Student: How does a small helical protein grip a surface of strands and loops, where oily side chains sit beside exposed polar backbone? That is the problem this site on a bacterial secondary thiamine-phosphate synthase enzyme poses for a 71-residue minibinder.

Target: MEPMLFKTHGKREILDITDSIQKRLSSRAAGSGICFLNVLHTTAALTTADLDPGTDLDMLDAFEAMVPHLHYRHPHNPEHVPDHILSALIGTAVTIPCSQGQLVLGTWQRIILVELDGPRTRQVVCNFLPLPD

Starting binder: DEDEELLKRFKRLLKRAFEIIVKHNSQQAAALYIAIYEWYEKFKNGEGSDEEIKKALDEFERILDEDFDDV

The two are predicted to dock like this:
Amino acid sequence: MEPMLFKTHGKREILDITDSIQKRLSSRAAGSGICFLNVLHTTAALTTADLDPGTDLDMLDAFEAMVPHLHYRHPHNPEHVPDHILSALIGTAVTIPCSQGQLVLGTWQRIILVELDGPRTRQVVCNFLPLPD
Amino acid sequence: DEDEELLKRFKRLLKRAFEIIVKHNSQQAAALYIAIYEWYEKFKNGEGSDEEIKKALDEFERILDEDFDDV
Repeated sequence: MEPMLFKTHGKREILDITDSIQKRLSSRAAGSGICFLNVLHTTAALTTADLDPGTDLDMLDAFEAMVPHLHYRHPHNPEHVPDHILSALIGTAVTIPCSQGQLVLGTWQRIILVELDGPRTRQVVCNFLPLPD
Repeated sequence: DEDEELLKRFKRLLKRAFEIIVKHNSQQAAALYIAIYEWYEKFKNGEGSDEEIKKALDEFERILDEDFDDV
């Protein structure tokens, strides 16, 4: 399955990718089943969240505050160790049910790609496990 | 036909797990769906013995009956 590509434009950024995932499922005539998403990077993450105005910025501020200021031992780029820690902590995979072609999400729930070391092009794999007819 | 009966069991178990996922947003049911789906793929590819397939289906059914029934 060919990865989806998402361009980010800031160092730290949250992208709402919900509509892109829905379009990918619709273009493949997906019915009911499980959509498994995975970002193929160690400095990006996937999760779900609300995105009321300002919430994305609040989350990025909180993520920054969660990583302690330590002397990291990474031999090449110790200043990027927080990015890898956040990716591991938030996670890189989500599982979303799809019912009759529509992603099953809470009213305010969005699928978000968290950029931790942008700007970059990020690869997201969307695997669909169809419910057999 | 043995293969047709096994196919019906897979479809029933996947549907049961799917309904729990949608109705209750259950991560345990999602993990179960994925596990059943892996065995379903093996079955479709002719992998695994019939005995191994039946044992897996029996275990999945037991989990759904005991851990998820009435949820």

Tutor: Bear in mind that every structure and binding effect here is computed, and none has been tested experimentally.

Student: Take p.Tyr33Phe/p.Glu41Met in the binder's second helix. Tyr33 touches target Ile34, Leu129 and Leu131 and hydrogen-bonds to both leucines' backbone; Glu41 makes no lasting contact.

Tutor: This variant scores below the start, which remains the current lead. Phe33 keeps the packing but loses the hydrogen bonds, a likely cost even though binder Tyr37 gains one to target Pro130.

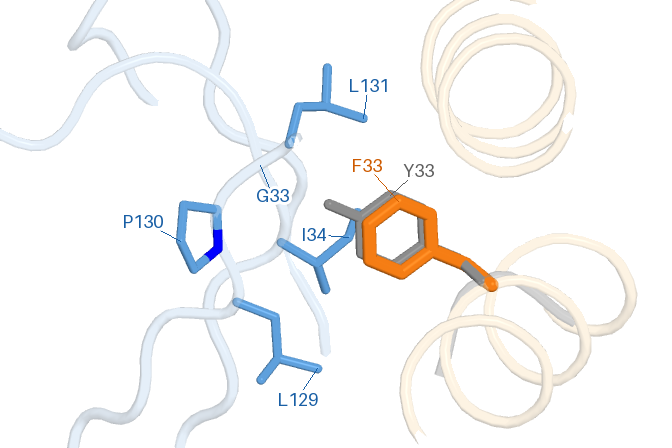
Position 33 in p.Tyr33Phe, with the old side chain gray, the new one orange, and target residues including Ile34, Leu129 and Leu131 blue. In every panel, a dashed line is a polar contact in that particular model; the description keeps to bonds found in a majority of the models.

Student: What about p.Tyr37Phe/p.Leu64Phe? Tyr37, in helix 2, rests on target Leu129 and Pro130, while Leu64, in helix 3, is off the interface.

Tutor: The pair is predicted to boost binding and becomes the current lead. Phe37 keeps both contacts, and Phe64 makes none. A plain ring may suit those nonpolar neighbors, but neither substitution can be credited alone.

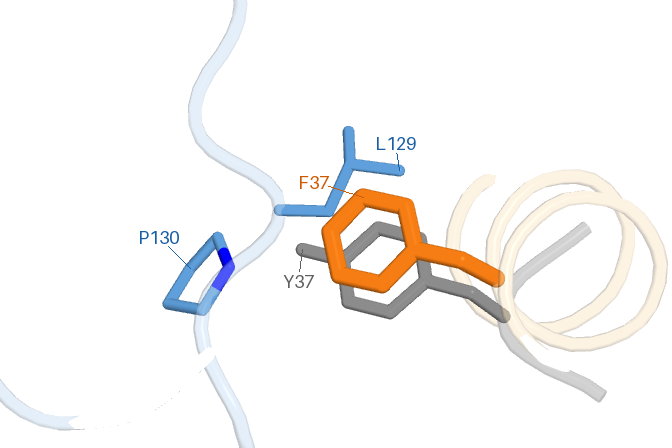
The p.Tyr37Phe substitution beside target Leu129 and Pro130.

Student: And p.Phe18Leu/p.Tyr33Leu? Phe18, in helix 1, covers target Gly33, Ile34, Cys98 and Leu131. Tyr33 meets target Ile34 and Leu129 and bonds to the backbone from Leu129 to Leu131.

Tutor: It is expected to be a far weaker binder, with no reliable placement on the target. Leucines probably cannot cover what the two rings do.

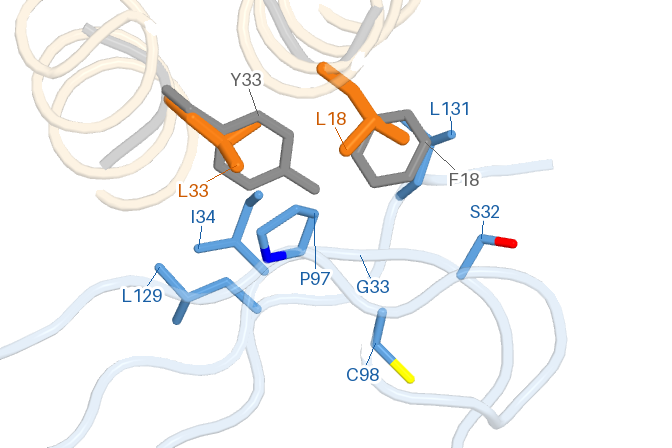
The p.Phe18Leu/p.Tyr33Leu variant laid onto the earlier pose, near target Ile34, Cys98, Leu129 and Leu131.

Student: In helix 1, Leu14 touches target Pro132. What does p.Leu14Ile do?

Tutor: It is predicted to diminish binding. Ile14 still touches that proline, so the contacts don't explain the loss.

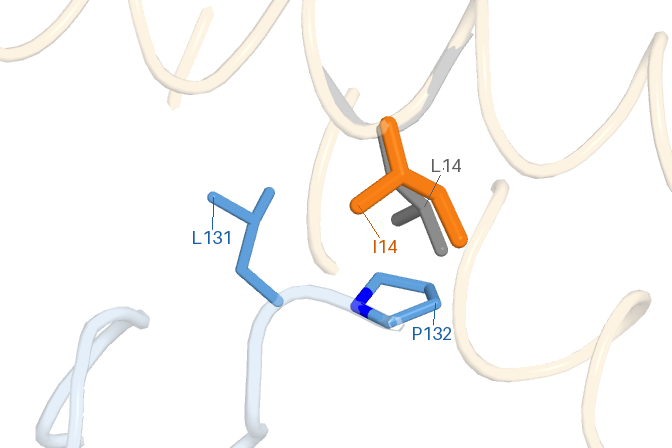
The p.Leu14Ile substitution beside target Leu131 and Pro132.

Student: Consider p.Asp1Asn/p.Glu19Asp/p.Ala30Ile. Of these, only Ala30, in helix 2, steadily touches the target, at Thr95.

Tutor: That scores above the current lead, and all three substitutions carry forward. Ile30 reaches target Phe36 as well as Thr95, and binder Lys15 now meets target Leu131. The larger hydrophobic side chain plausibly fills spare room, though its effect isn't isolated.

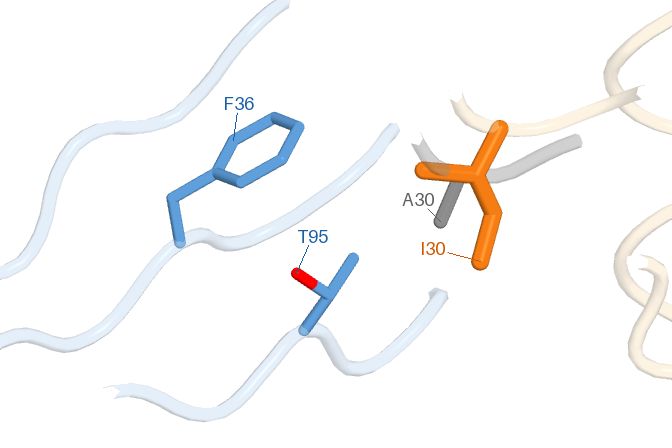
The p.Ala30Ile substitution with target Phe36 and Thr95.

Student: What of p.Asp50Pro, at a helix 3 position with no regular target partner?

Tutor: It is predicted to be tolerated, with no gain, and isn't kept. Pro50 also stays off the target, which may be why.

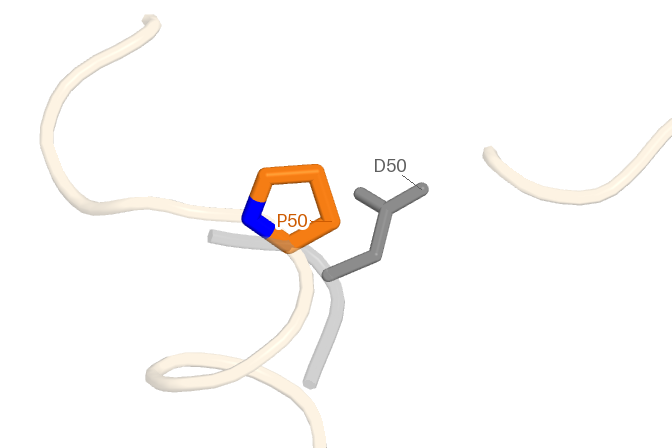
The p.Asp50Pro substitution, with no target residue close enough to draw.

Student: How about p.Asp3Ala/p.Tyr33Phe/p.Ile34Val? Asp3 is off the interface, Tyr33 bonds to the backbone of target Leu129 and Leu131, and the binder's own Ile34, in helix 2, lies against target Phe36.

Tutor: It scores level with the current lead, which stays. Val34 keeps its contact; Phe33 packs against target Ile34, Leu129 and Leu131 without hydrogen bonds. The changes could be individually neutral or could cancel.

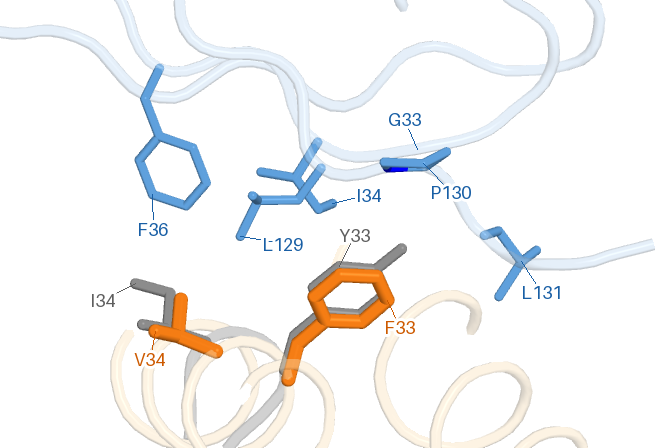
The p.Tyr33Phe/p.Ile34Val substitutions near target Ile34, Phe36, Leu129 and Leu131.

Student: And p.Ile34Met/p.Phe37Val? Binder Ile34 meets target Phe36, and Phe37 spans target Leu129 and Pro130.

Tutor: Together they are predicted to be very damaging. Met34 still touches Phe36, but Val37 loses Pro130. Valine may be too short, though methionine could share the blame.

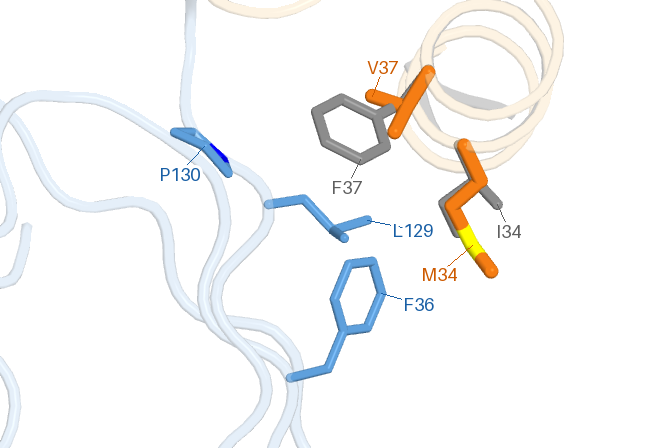
The p.Ile34Met/p.Phe37Val substitutions facing target Phe36, Leu129 and Pro130.

Student: Then p.Lys15Arg/p.Phe37His/p.Gly48Ser? Lys15 touches target Leu131, Phe37 touches target Leu129 and Pro130, and Gly48 sits in a binder loop off the interface.

Tutor: Predicted binding is about unchanged, so none is adopted. Arg15 and His37 preserve those contacts, and His37 adds a hydrogen bond to the Pro130 backbone. Another flat ring seems acceptable here.

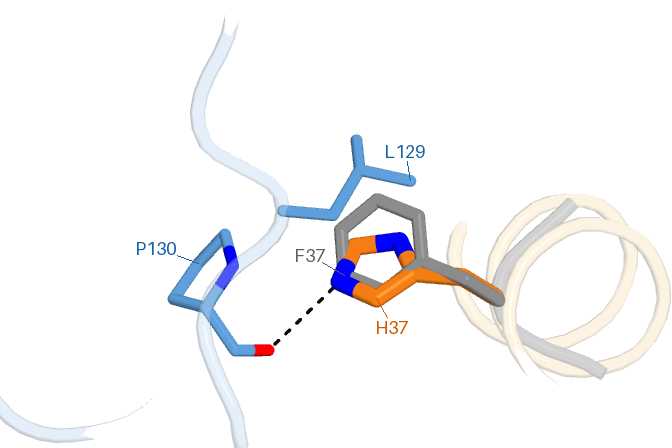
The p.Phe37His substitution next to target Leu129 and Pro130.

Student: What happens with p.Tyr33Phe/p.Phe37His? Both original rings touch target Leu129, with Tyr33 also bonding to target backbone and Phe37 reaching Pro130.

Tutor: This variant is expected to be a weaker binder. His37 again bonds to Pro130, but position 33 loses its hydrogen bonds. Since histidine appears tolerated in the previous variant, the missing hydroxyl is the likelier cause.

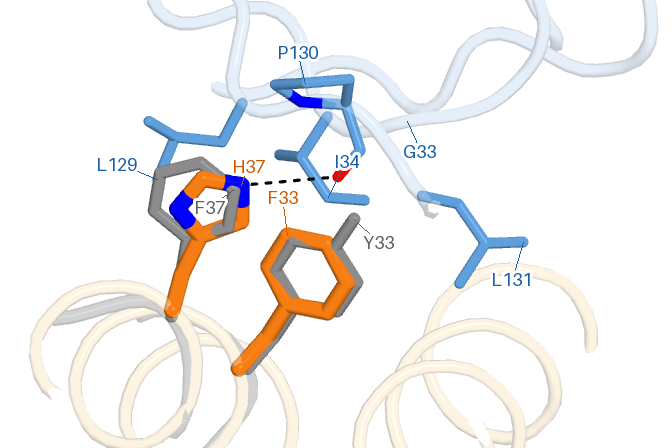
The p.Tyr33Phe/p.Phe37His substitutions near target Ile34 and Leu129 through Leu131.

Student: Take p.Ile30Arg/p.Tyr33Leu. Ile30 sits against target Phe36 and Thr95, and Tyr33 against target Ile34 and Leu129.

Tutor: It scores far below the current lead, and its bound position is uncertain. Placing a charge in a largely nonpolar patch and removing the tyrosine could both hurt.

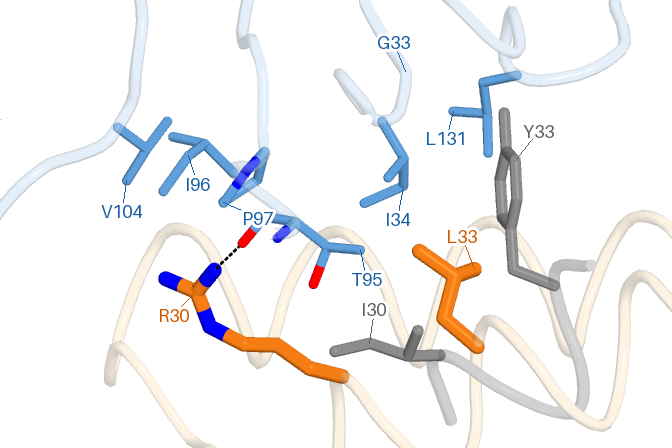
The p.Ile30Arg/p.Tyr33Leu substitutions with target Ile34, Thr95, Pro97 and Leu131.

Student: What about p.Tyr33Ser alone, replacing the residue that touches target Ile34 and bonds to the Leu129 and Leu131 backbone?

Tutor: It is predicted to diminish binding sharply, and no dependable complex emerges. Serine has a hydroxyl, but presumably lacks the reach to deliver it and the bulk to pack.

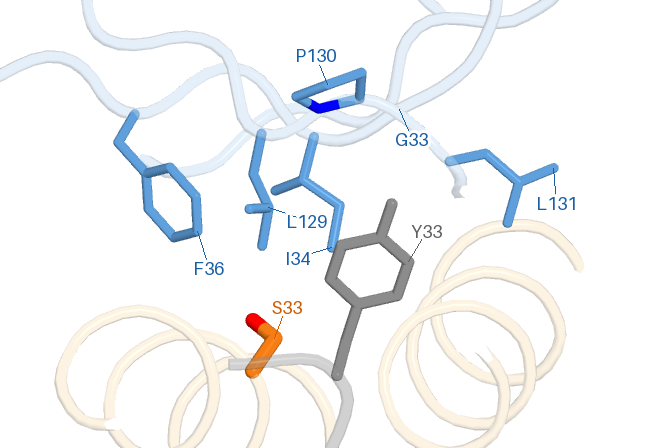
The p.Tyr33Ser substitution among target Ile34, Phe36, Leu129 and Leu131.

Student: And p.Tyr33Phe/p.Phe37Ser? Tyr33 supplies those backbone bonds, and Phe37 covers target Leu129 and Pro130.

Tutor: The combination is predicted to be damaging. Phe33 packs without hydrogen bonds, and Ser37 touches only Leu129. Binder Ile34 picks up Leu129 too, apparently without making up the difference.

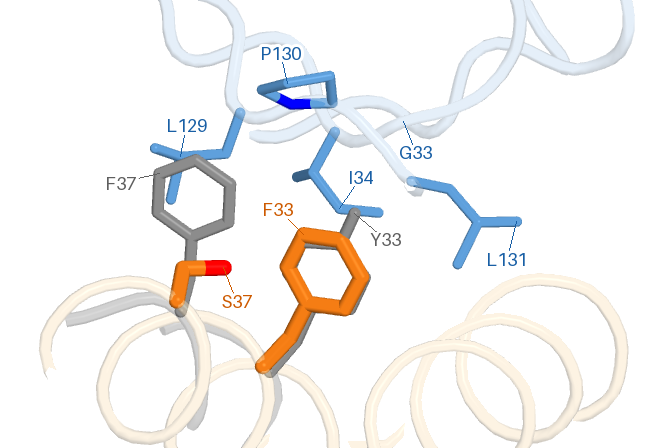
The p.Tyr33Phe/p.Phe37Ser substitutions beside target Ile34, Leu129 and Pro130.

Student: How does p.Phe18Leu/p.Ile34Phe/p.Phe37Val fare? Phe18 contacts target Ser32 through Ile34, Cys98, Ser99 and Leu131; binder Ile34 meets target Phe36; and Phe37 meets target Leu129 and Pro130.

Tutor: A much weaker binder is expected. Without a trustworthy pose, contacts can't apportion blame, but a new ring at 34 seems not to replace those removed.

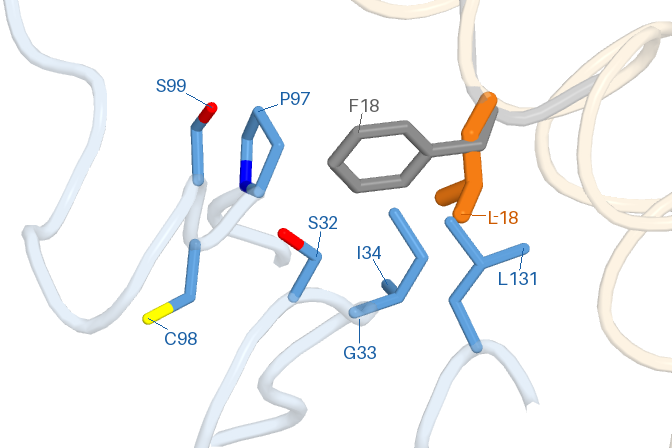
The p.Phe18Leu substitution, with the variant laid onto the earlier pose, near target Ser32, Ile34, Cys98 and Leu131.

Student: Binder Phe60, in helix 3, has no persistent target contact. What about p.Phe60Leu?

Tutor: It scores about the same as the current lead and isn't retained. Leu60 likewise stays off the interface.

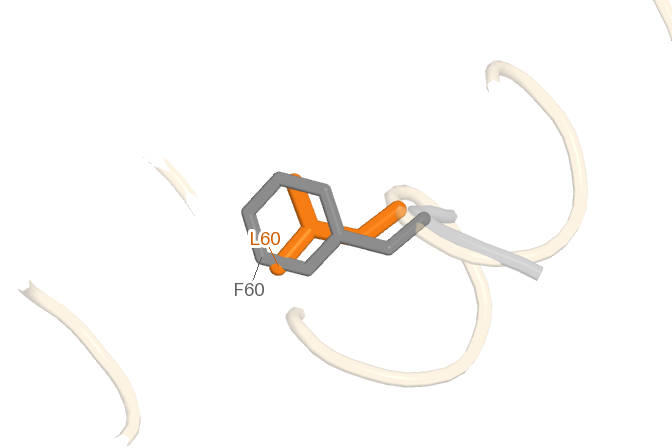
The p.Phe60Leu substitution, with no target residue within drawing range.

Student: And p.Ile34Val by itself, where the binder touches target Phe36?

Tutor: That is predicted to be advantageous, giving a new current lead. Val34 keeps the same partner, so contacts offer no explanation, though a smaller side chain may fit more easily. In the earlier triple variant, p.Tyr33Phe may have masked this gain.

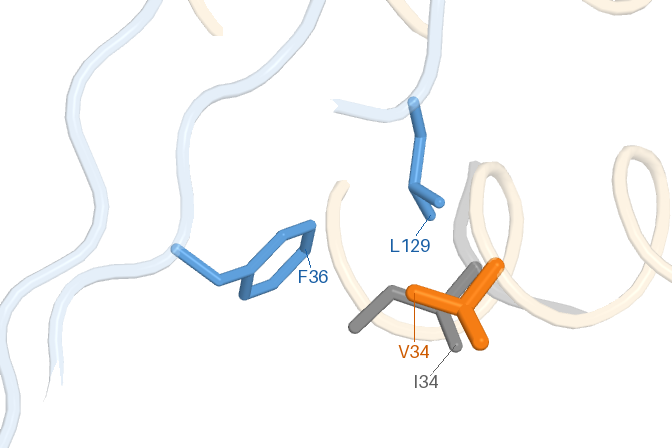
The p.Ile34Val substitution near target Phe36 and Leu129.

Student: Consider p.Lys11Asn/p.Lys15Arg/p.Val34Leu. In helix 1, Lys11 touches target Pro132 and Asp133, and Lys15 target Leu131; Val34 meets target Phe36.

Tutor: This variant scores far below the current lead. Arg15 keeps its contact, but Asn11 loses Asp133, and Leu34 leaves Phe36 and only grazes target Leu129. Binder Tyr33 shifts its packing from Leu129 to Leu131. Lost charge attraction and a poorer fit at 34 are both plausible causes.

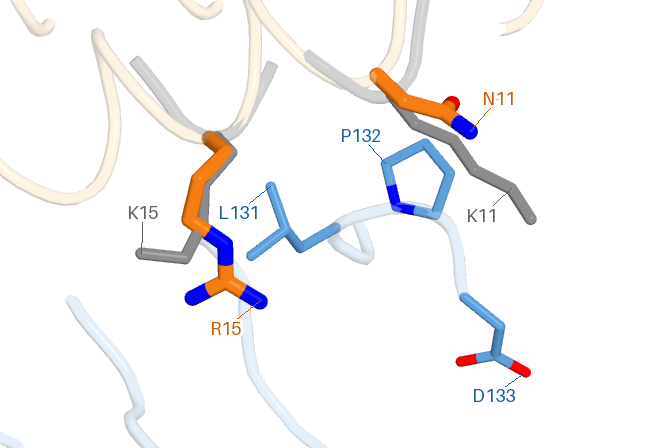
The p.Lys11Asn/p.Lys15Arg substitutions alongside target Leu131, Pro132 and Asp133.

Student: What about p.Tyr33Ile? Tyr33 lies against target Ile34 and Leu129 and bonds to the backbone of Leu129, Pro130 and Leu131.

Tutor: It is predicted to be severely damaging, leaving no convincing bound arrangement. Hydrophobicity alone apparently can't replace the ring and its hydroxyl.

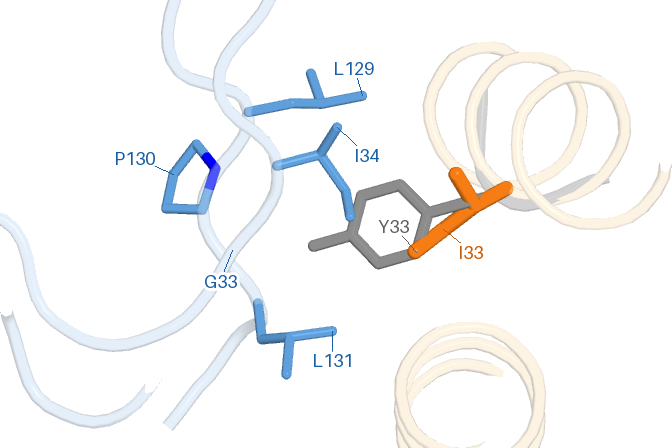
The p.Tyr33Ile substitution near target Ile34 and Leu129 through Leu131.

Student: Which design comes out best overall?

Tutor: The one carrying p.Asp1Asn/p.Glu19Asp/p.Ala30Ile/p.Ile34Val/p.Tyr37Phe/p.Leu64Phe. It is expected to be a far stronger binder than the start, and its interface is modeled with confidence.

Final binder: NEDEELLKRFKRLLKRAFDIIVKHNSQQAIALYVAIFEWYEKFKNGEGSDEEIKKALDEFERIFDEDFDDV

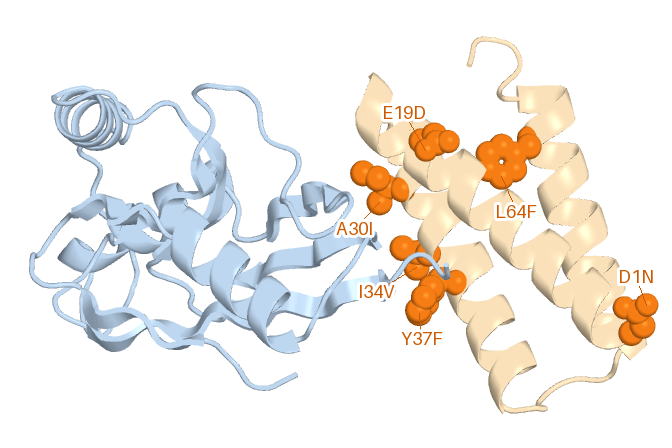
The whole final complex, with the target pale blue, the binder pale orange, and side chains that differ from the start as orange spheres.

Student: So what does this target want from a binder?

Tutor: The predictions favor a mostly hydrophobic face on helices 1 and 2, anchored by Tyr33, whose ring meets target Ile34 and Leu129 while its hydroxyl bonds to nearby backbone. They favor compact valine at binder position 34, against target Phe36, and leucine over isoleucine at 14, against target Pro132.

On the less direct evidence of combined substitutions, they also favor Phe18 over the patch around target Ile34 and Cys98, Ile30 against target Phe36 and Thr95, phenylalanine or histidine at 37 over target Pro130, and Lys11 beside target Asp133. Binder Lys15, Ile21, Val22 and Tyr40 complete the interface, though the last three are never varied.

The predictions argue most clearly against small or aliphatic residues at binder position 33. More tentatively, they discourage dropping its hydroxyl, removing the rings at 18 or 37, putting arginine at 30, or using leucine, methionine or phenylalanine at 34.